# Tuning a nanobody against a nucleotidyltransferase domain

A tyrosine on one of the target's helices is the landmark of this site, surrounded by side chains from the nanobody's framework and its CDR1 and CDR2 loops. Nearby, CDR3 lies against a beta strand. The target is a polymerase beta nucleotidyltransferase domain-containing protein from the unclassified Parcubacteria group.

Target sequence: MLNLNKVKPKIEEMAKKYNLNFMVVFGSRISGLVHKKSDVDLAYSAKRPLDYQKEYELICELRRVLNLEPKVEIELVNLDNAPPLLSKEVAFKGKLLAEITPRSFVYFQLYAFKLFVEAKPLFALRDKFIAQNL

Starting nanobody: QVQLQESGGGVVGPGGSLRLACAFSGRTDSISRSAWFRQTPGEERDFVAAIEWKDGSASYGDFVEGRFTITRDNAKNTVNLQMNFLKPEDTADYYCAAKAKHRFGTDYHYWGQGTQVTVSS

In silico complex, binder last:
């Protein structure tokens, strides 16, 4: 089981370094299910899209901070690209690890709820949300 | 599943050029992005270049400085890395990697075995 209290200060430091709004843990680790040996599921929102070099650096740093064994697969989801069902799971079943931009997670939760209710225009609404923060 | 195999590594003098190829086989219709990484013994892998399969847009690591070009050949199911103006610092094992379409994470799910590039003075 992931010890969130021990890792939160380091996650916050990384979130500042990579210009994130927030980072969340979600999936089977949050639900309290018997842990499989496979995946750690994390999600983030960024003030600006990370390029592929920064994405890779972030994942490597997360592996170090979480002290993950080489066999453990980590999934790091960019919420800018997440479909409505995944966004809903993150918003309502996820646990906040770091929040840099004040209220950014609750704003994401509101966006995810709206997107889920309005099913058909889902991808367009997410893109509009990102664009509105220009 | 998807299998990746690198080729084209070798020894070259400073300022020389090499062209690496990554051959894809298996369920290649499930790939959204491919990339090249490099690693020296005892160090973490460095990002070299990536290409989106959907639109061909490419990204490069900062150290590349315009010297490398990543391209995809759809007909041959290959992704190539043209490396020009090679420096001794470019000496490393080069790995091809790929990201699956159905996964929304940023991690790479498929990896090749690597090909050695040596730039010797």
């Amino acid at each position: 089981m992931l010890n969130l209290n021990k890792v939160k200060p380091k996650i916050e430091e990384m979130a500042k370094k990579y210009n994130l709004n927030f980072m969340v843990v979600f999936g089977s680790r949050i639900s309290g299910l018997v842990h499989k040996k496979s995946d750690v599921d994390l999600a983030y929102s960024a003030k600006r899209p990370l390029d592929y070099q920064k994405e890779y650096e972030l994942i490597c740093e997360l592996r170090r901070v979480l002290n993950l064994e080489p066999k453990v697969e980590i999934e790091l989801v960019n919420l800018d690209n997440a479909p409505p069902l995944l966004s809903k799971e993150v918003a309502f079943k996820g646990k906040l690890l770091a929040e840099i931009t004040p209220r950014s997670f609750v704003y994401f939760q509101l966006y995810a709820f709206k997107l889920f209710v309005e099913a058909k225009p889902l991808f367009a609404l997410r893109d509009k949300f990102i664009a509105q923060n220009l | 599943q998807v299998q990746l195999q690198e080729s084209g590594g070798g020894v070259v003098g400073p300022g020389g050029s090499l062209r690496l190829a990554c051959a894809f086989s298996g369920r290649t219709d499930s790939i959204s992005r491919s990339a090249w990484f490099r690693q020296t013994p005892g160090e973490e892998r460095d990002f070299v270049a990536a290409i989106e399969w959907k639109d061909g847009s490419a990204s490069y690591g900062d150290f590349v400085e315009g010297r490398f070009t990543i391209t995809r050949d759809n007909a041959k199911n290959t992704v190539n890395l043209q490396m020009n103006f090679l420096k001794p610092e470019d000496t490393a094992d080069y790995y091809c990697a790929a990201k699956a379409k159905h996964r929304f994470g940023t991690d790479y799910h498929y990896w090749g075995q690597g090909t050695q590039v040596t730039v010797s003075s």

All structures and binding effects here are computed, not measured. Numbering runs sequentially along each chain, without an antibody scheme, and residues belong to the nanobody unless marked as the target's. Each candidate is made from, and compared with, the best design so far, called the template.

1. Q: T106 in CDR3 rests against target E55 and hydrogen-bonds to the target L76 backbone through both its hydroxyl and its own backbone. What does T106M do? A: It is predicted to weaken binding. Methionine keeps the backbone pairing and touches target Y44, E55 and L76, but the hydroxyl bond disappears and D107 loses contact with target I59. The added packing apparently fails to repay those losses.

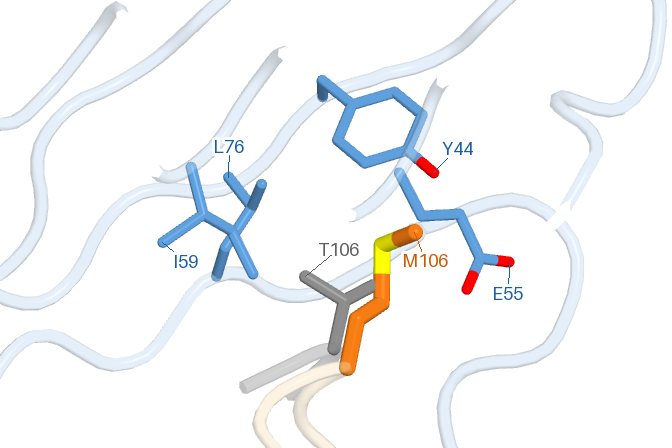
T106M, with the old side chain in gray, the new one in orange, and target Y44, E55, I59 and L76 in blue. Throughout, dashed lines are the polar contacts of just the one model drawn; a bond that most other predictions lack is treated as absent in the text.

2. Q: R103 in CDR3 forms salt bridges with target E73 and E75, while T106 bonds to target L76. How does R103Y with T106D fare? A: The pair underperforms badly in silico, with no reliably modelled complex. Removing a positive charge and adding a negative one probably suits this acidic surface poorly, though neither substitution can be blamed alone.

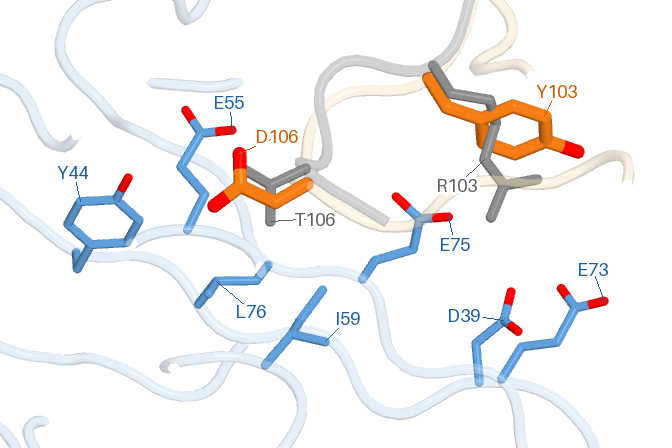
R103Y and T106D, overlaid on the template's pose, with target E55, E73, E75 and L76.

3. Q: S59 in CDR2 lies against the landmark, target Y52. What follows from S59I? A: Binding is predicted to weaken sharply. The nanobody cannot be placed with confidence, so there are no new contacts to explain why.

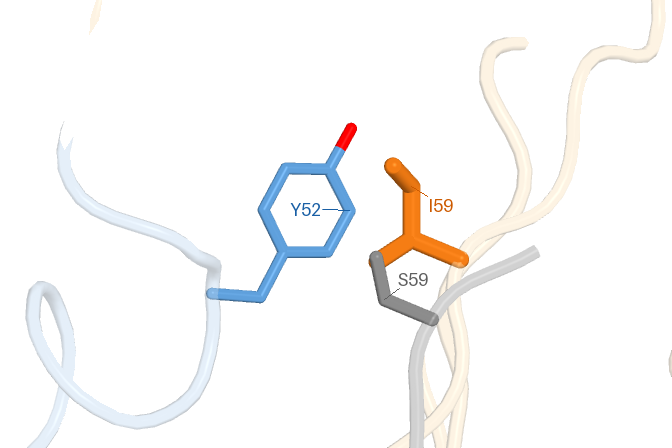
S59I beside target Y52.

4. Q: D107 in CDR3 touches target I59. What happens when D107N turns its acid into an amide? A: The substitution is predicted to strengthen binding, and this candidate becomes the template. N107 hydrogen-bonds to the backbone of target I74 and L76 and lies against target E75. The likely reason is that asparagine can donate hydrogen bonds, unlike charged aspartate, and is not repelled by the nearby glutamate.

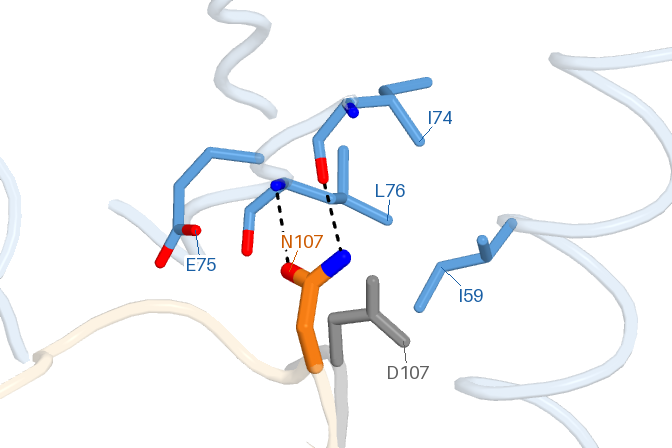
D107N with target I59, I74, E75 and L76.

5. Q: S59 still contacts target Y52. What does an aromatic ring, S59F, do there? A: Predicted binding is essentially unchanged, so serine stays. F59 also touches target Y52, and a backbone hydrogen bond to target Q53 passes from D62 to F47. There seems to be room for a ring, but little reward.

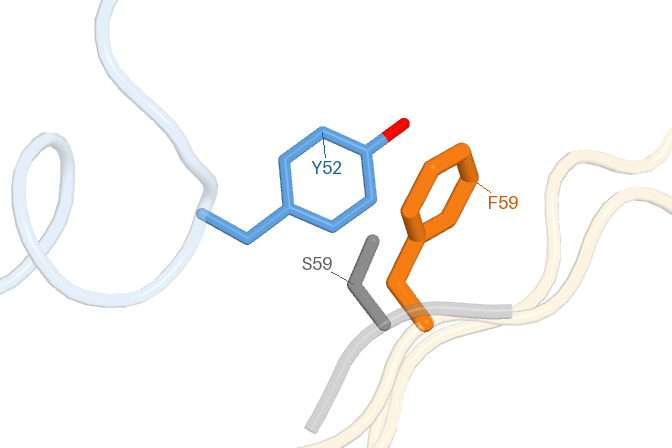
S59F beside target Y52.

6. Q: The G105 backbone bonds to target E75, and N107 bonds to the backbone of target I74 and L76. What comes of G105L with N107Y? A: The candidate is predicted to bind far more weakly, and no dependable arrangement emerges. Two bulky side chains may crowd the strand while sacrificing the amide's bonds, but their effects cannot be separated.

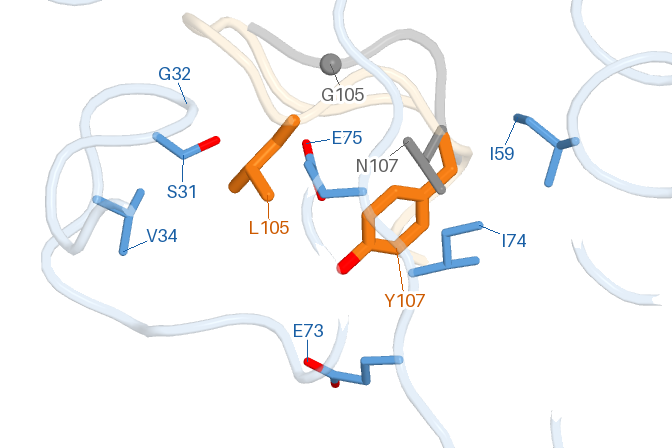
G105L and N107Y, overlaid on the template's pose, with target I59, E73, I74 and E75.

7. Q: The methyl group of A50 in CDR2 meets target Y52. How does A50F compare? A: It is predicted to diminish binding greatly, leaving no trustworthy model of the complex. Alanine probably lines a snug recess for the tyrosine, which a phenyl ring would fill.

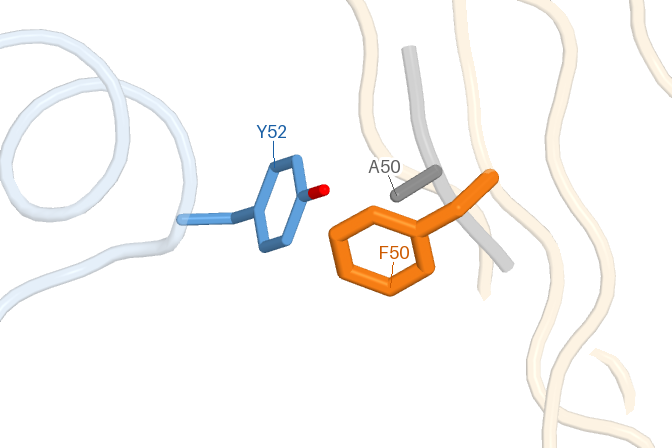
A50F beside target Y52.

8. Q: T106 touches target E55 and bonds to the target L76 backbone. What about T106I? A: This candidate outperforms the template in silico and replaces it. I106 keeps the backbone pairing and nestles among target Y44, E55, I59 and L76. At target Y52, R33 gains a hydrogen bond while E52 loses its packing. Isoleucine gives up the hydroxyl just as methionine does, so its advantage plausibly lies in a threonine-like branched shape that also reaches target I59.

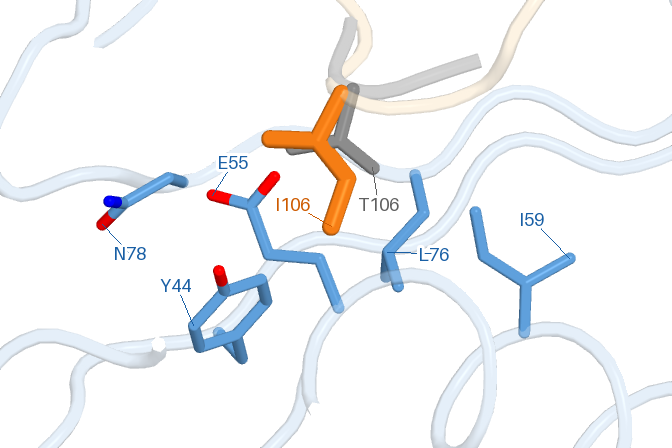
T106I with target Y44, E55, I59 and L76.

9. Q: S59 borders target Y52, and I106 sits among target Y44, E55, I59 and L76. What do S59V and I106Y do together? A: They are predicted to weaken binding severely, and the binding mode becomes uncertain. Tyrosine may be too large for the space at 106, although valine could contribute too.

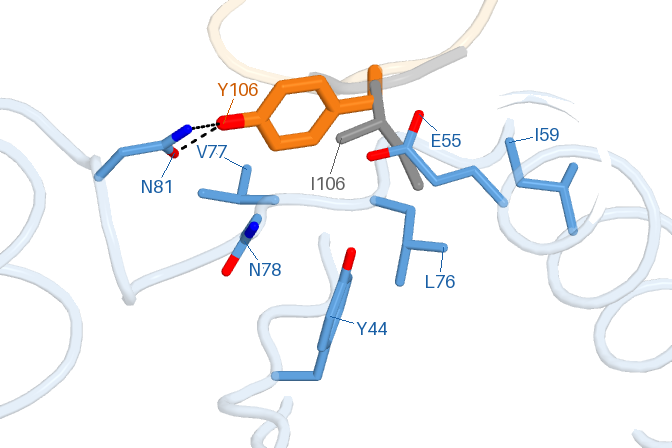
I106Y with target Y44, E55, I59 and L76.

10. Q: R33 in CDR1 touches and hydrogen-bonds to target Y52 and forms a salt bridge with target E55. What is the effect of R33V? A: The candidate performs about equally in silico, and arginine is kept. Valine still touches target Y52, while G105 and N107 lose hydrogen bonds to target E75. K99 takes over the salt bridge, which may cushion the change.

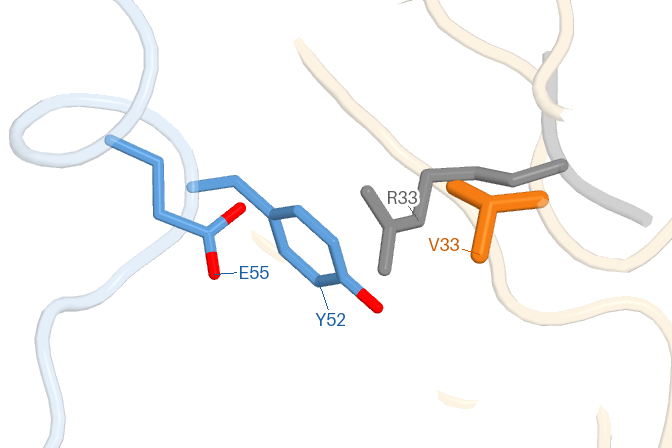
R33V with target Y52 and E55.

11. Q: In the template, K99 of CDR3 has no consistent contact with the target. How does K99R fare? A: It underperforms in silico. R99 gains a salt bridge with target E55, so the contacts do not explain the decline.

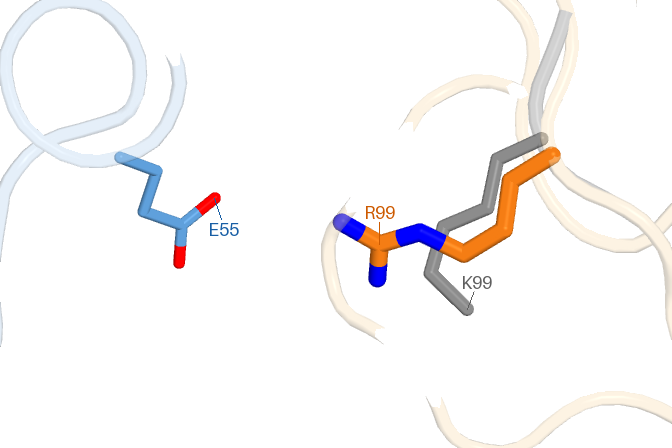
K99R beside target E55.

12. Q: S59 touches target Y52, while N107 now touches target I59 and bonds to target I74, E75 and L76. What follows from S59T with N107D? A: The pair is predicted to diminish binding. T59 keeps the tyrosine contact, but D107 retains only target I59. Target E75 loses a hydrogen bond from H109 and gains one from the F104 backbone. Given candidate 4, the return to aspartate is the likelier cause.

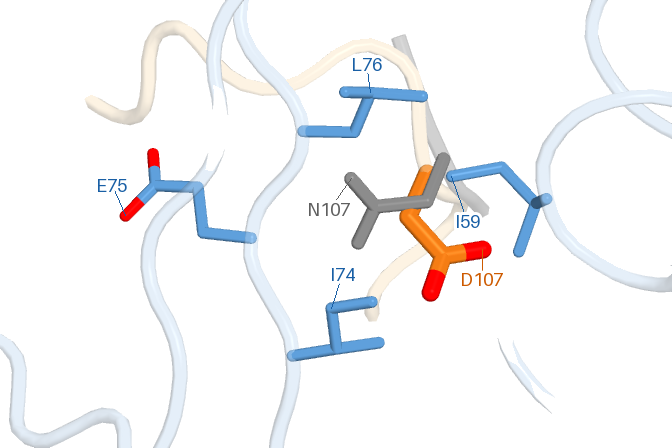
N107D with target I59, I74, E75 and L76.

13. Q: Y108 in CDR3 only grazes target Y52. What does Y108E do? A: Much weaker binding is predicted, with no convincing placement on the target. So faint a contact cannot account for this. Perhaps the ring supports the loop's shape, or the acidic site disfavors another negative charge.

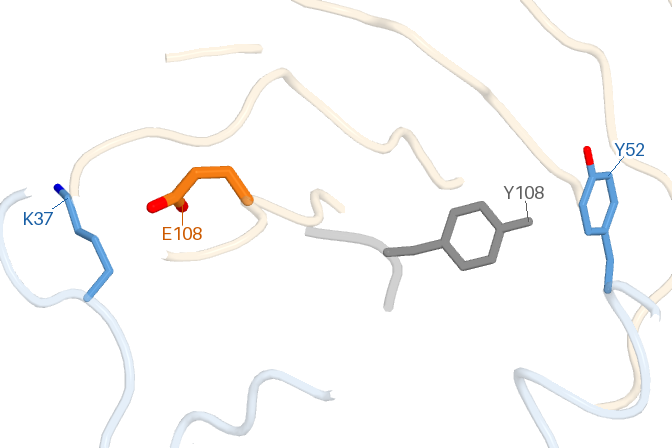
Y108E, overlaid on the template's pose, with target K37 and Y52.

14. Q: I106 contacts target Y44, E55, I59 and L76, and N107 bonds to target I74, E75 and L76. How does I106M with N107T compare? A: It is predicted to bind more weakly. Both new residues bond to target E75, but neither touches target I59. T107 also lacks the bond to target L76, and R33 loses its bond to target Y52. A poorer fit at either position could be responsible.

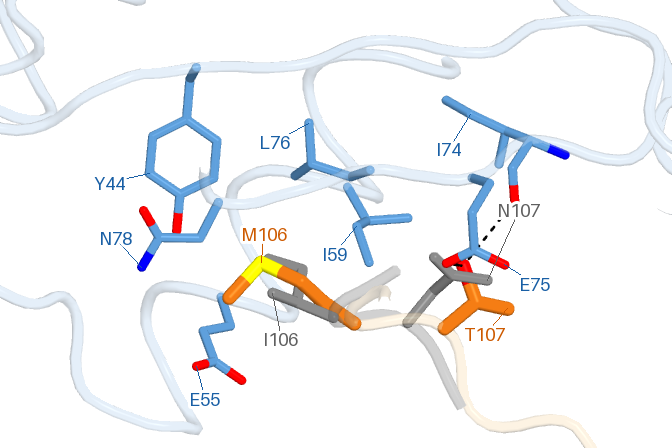
I106M and N107T with target Y44, I59, I74, E75 and L76.

15. Q: Y108 makes only glancing contact with target Y52. What happens with a positive charge, Y108R? A: This candidate underperforms heavily in silico and yields no reliable complex. Since both charges fare poorly, loss of the tyrosine, perhaps as a support for CDR3, is a better explanation than repulsion.

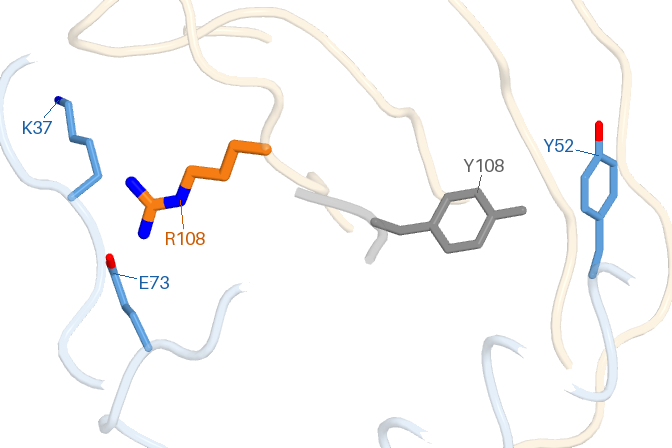
Y108R, overlaid on the template's pose, with target K37, Y52 and E73.

16. Q: E52 in CDR2 hydrogen-bonds to target Y52, and F104 in CDR3 leans on target P83 and L86. What comes of E52P with F104P? A: Together they are predicted to boost binding, and both enter the template. P52 lies against target Y52, and P104 against target E75, V77 and L86. R33 loses its bond to target Y52, and W111 its contact with target Y56. The prolines may stiffen their loops while supplying compact nonpolar surfaces, but neither can be credited alone.

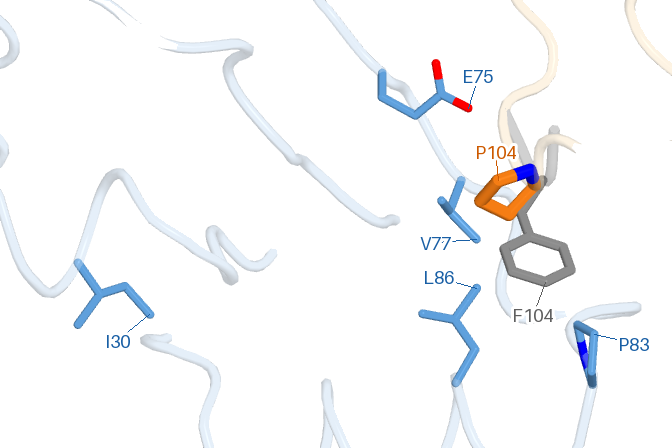
F104P with target E75, V77, P83 and L86.

17. Q: K99 has no regular target partner, and the G105 backbone bonds to target E75. What do K99R and G105S do? A: They are predicted to weaken binding. R99 pairs with target E55 and S105 bonds to target E75, but the latter loses its packing with R103 and P104 and its bond to N107. Serine may disturb this cluster, although K99R is already unfavorable alone in candidate 11.

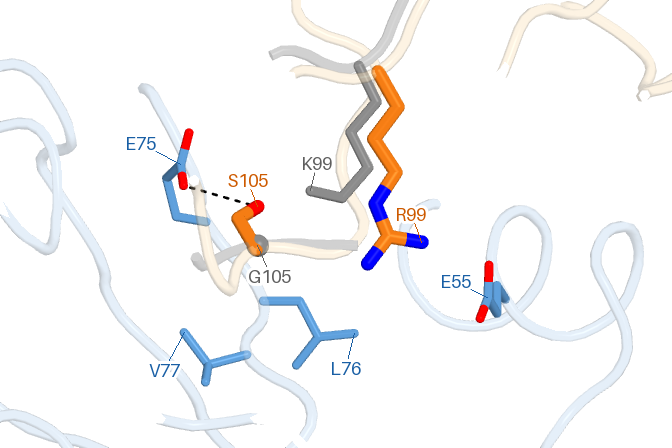
K99R and G105S with target E55, E75, L76 and V77.

The best design is candidate 16, which carries E52P, F104P, T106I and D107N. Its interface is modelled with confidence, and it is predicted to bind far more tightly than the starting nanobody.

Final nanobody: QVQLQESGGGVVGPGGSLRLACAFSGRTDSISRSAWFRQTPGEERDFVAAIPWKDGSASYGDFVEGRFTITRDNAKNTVNLQMNFLKPEDTADYYCAAKAKHRPGINYHYWGQGTQVTVSS

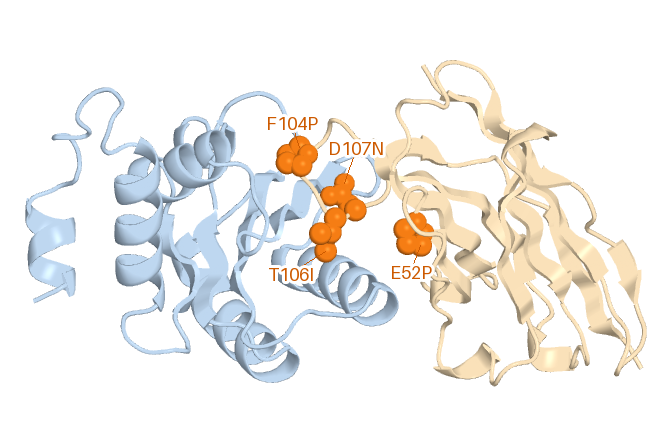
The final complex, with the target in pale blue, the nanobody in pale orange, and side chains that differ from the start as orange spheres.

Along the target's strand, the predictions favor a closely fitted CDR3. Position 106 does best with a branched hydrophobic side chain, isoleucine, that reaches target Y44 and I59 while its backbone pairs with target L76. Position 107 does best with a neutral amide that bonds to the target's backbone. R103, G105, N107 and H109 supply charge and hydrogen bonds around target E75, and prolines at 52 and 104 are favored as a pair.

On the helix, the predictions favor a small residue at 50 beside target Y52, while 33 accepts valine and 59 accepts phenylalanine without gain. Framework residues F37, E44, R45, F47 and D62 also hold this helix in the models, though they go untested. The changes to avoid are bulk at 50, isoleucine at 59, arginine at 99, methionine at 106, aspartate at 107, and either charge in place of Y108.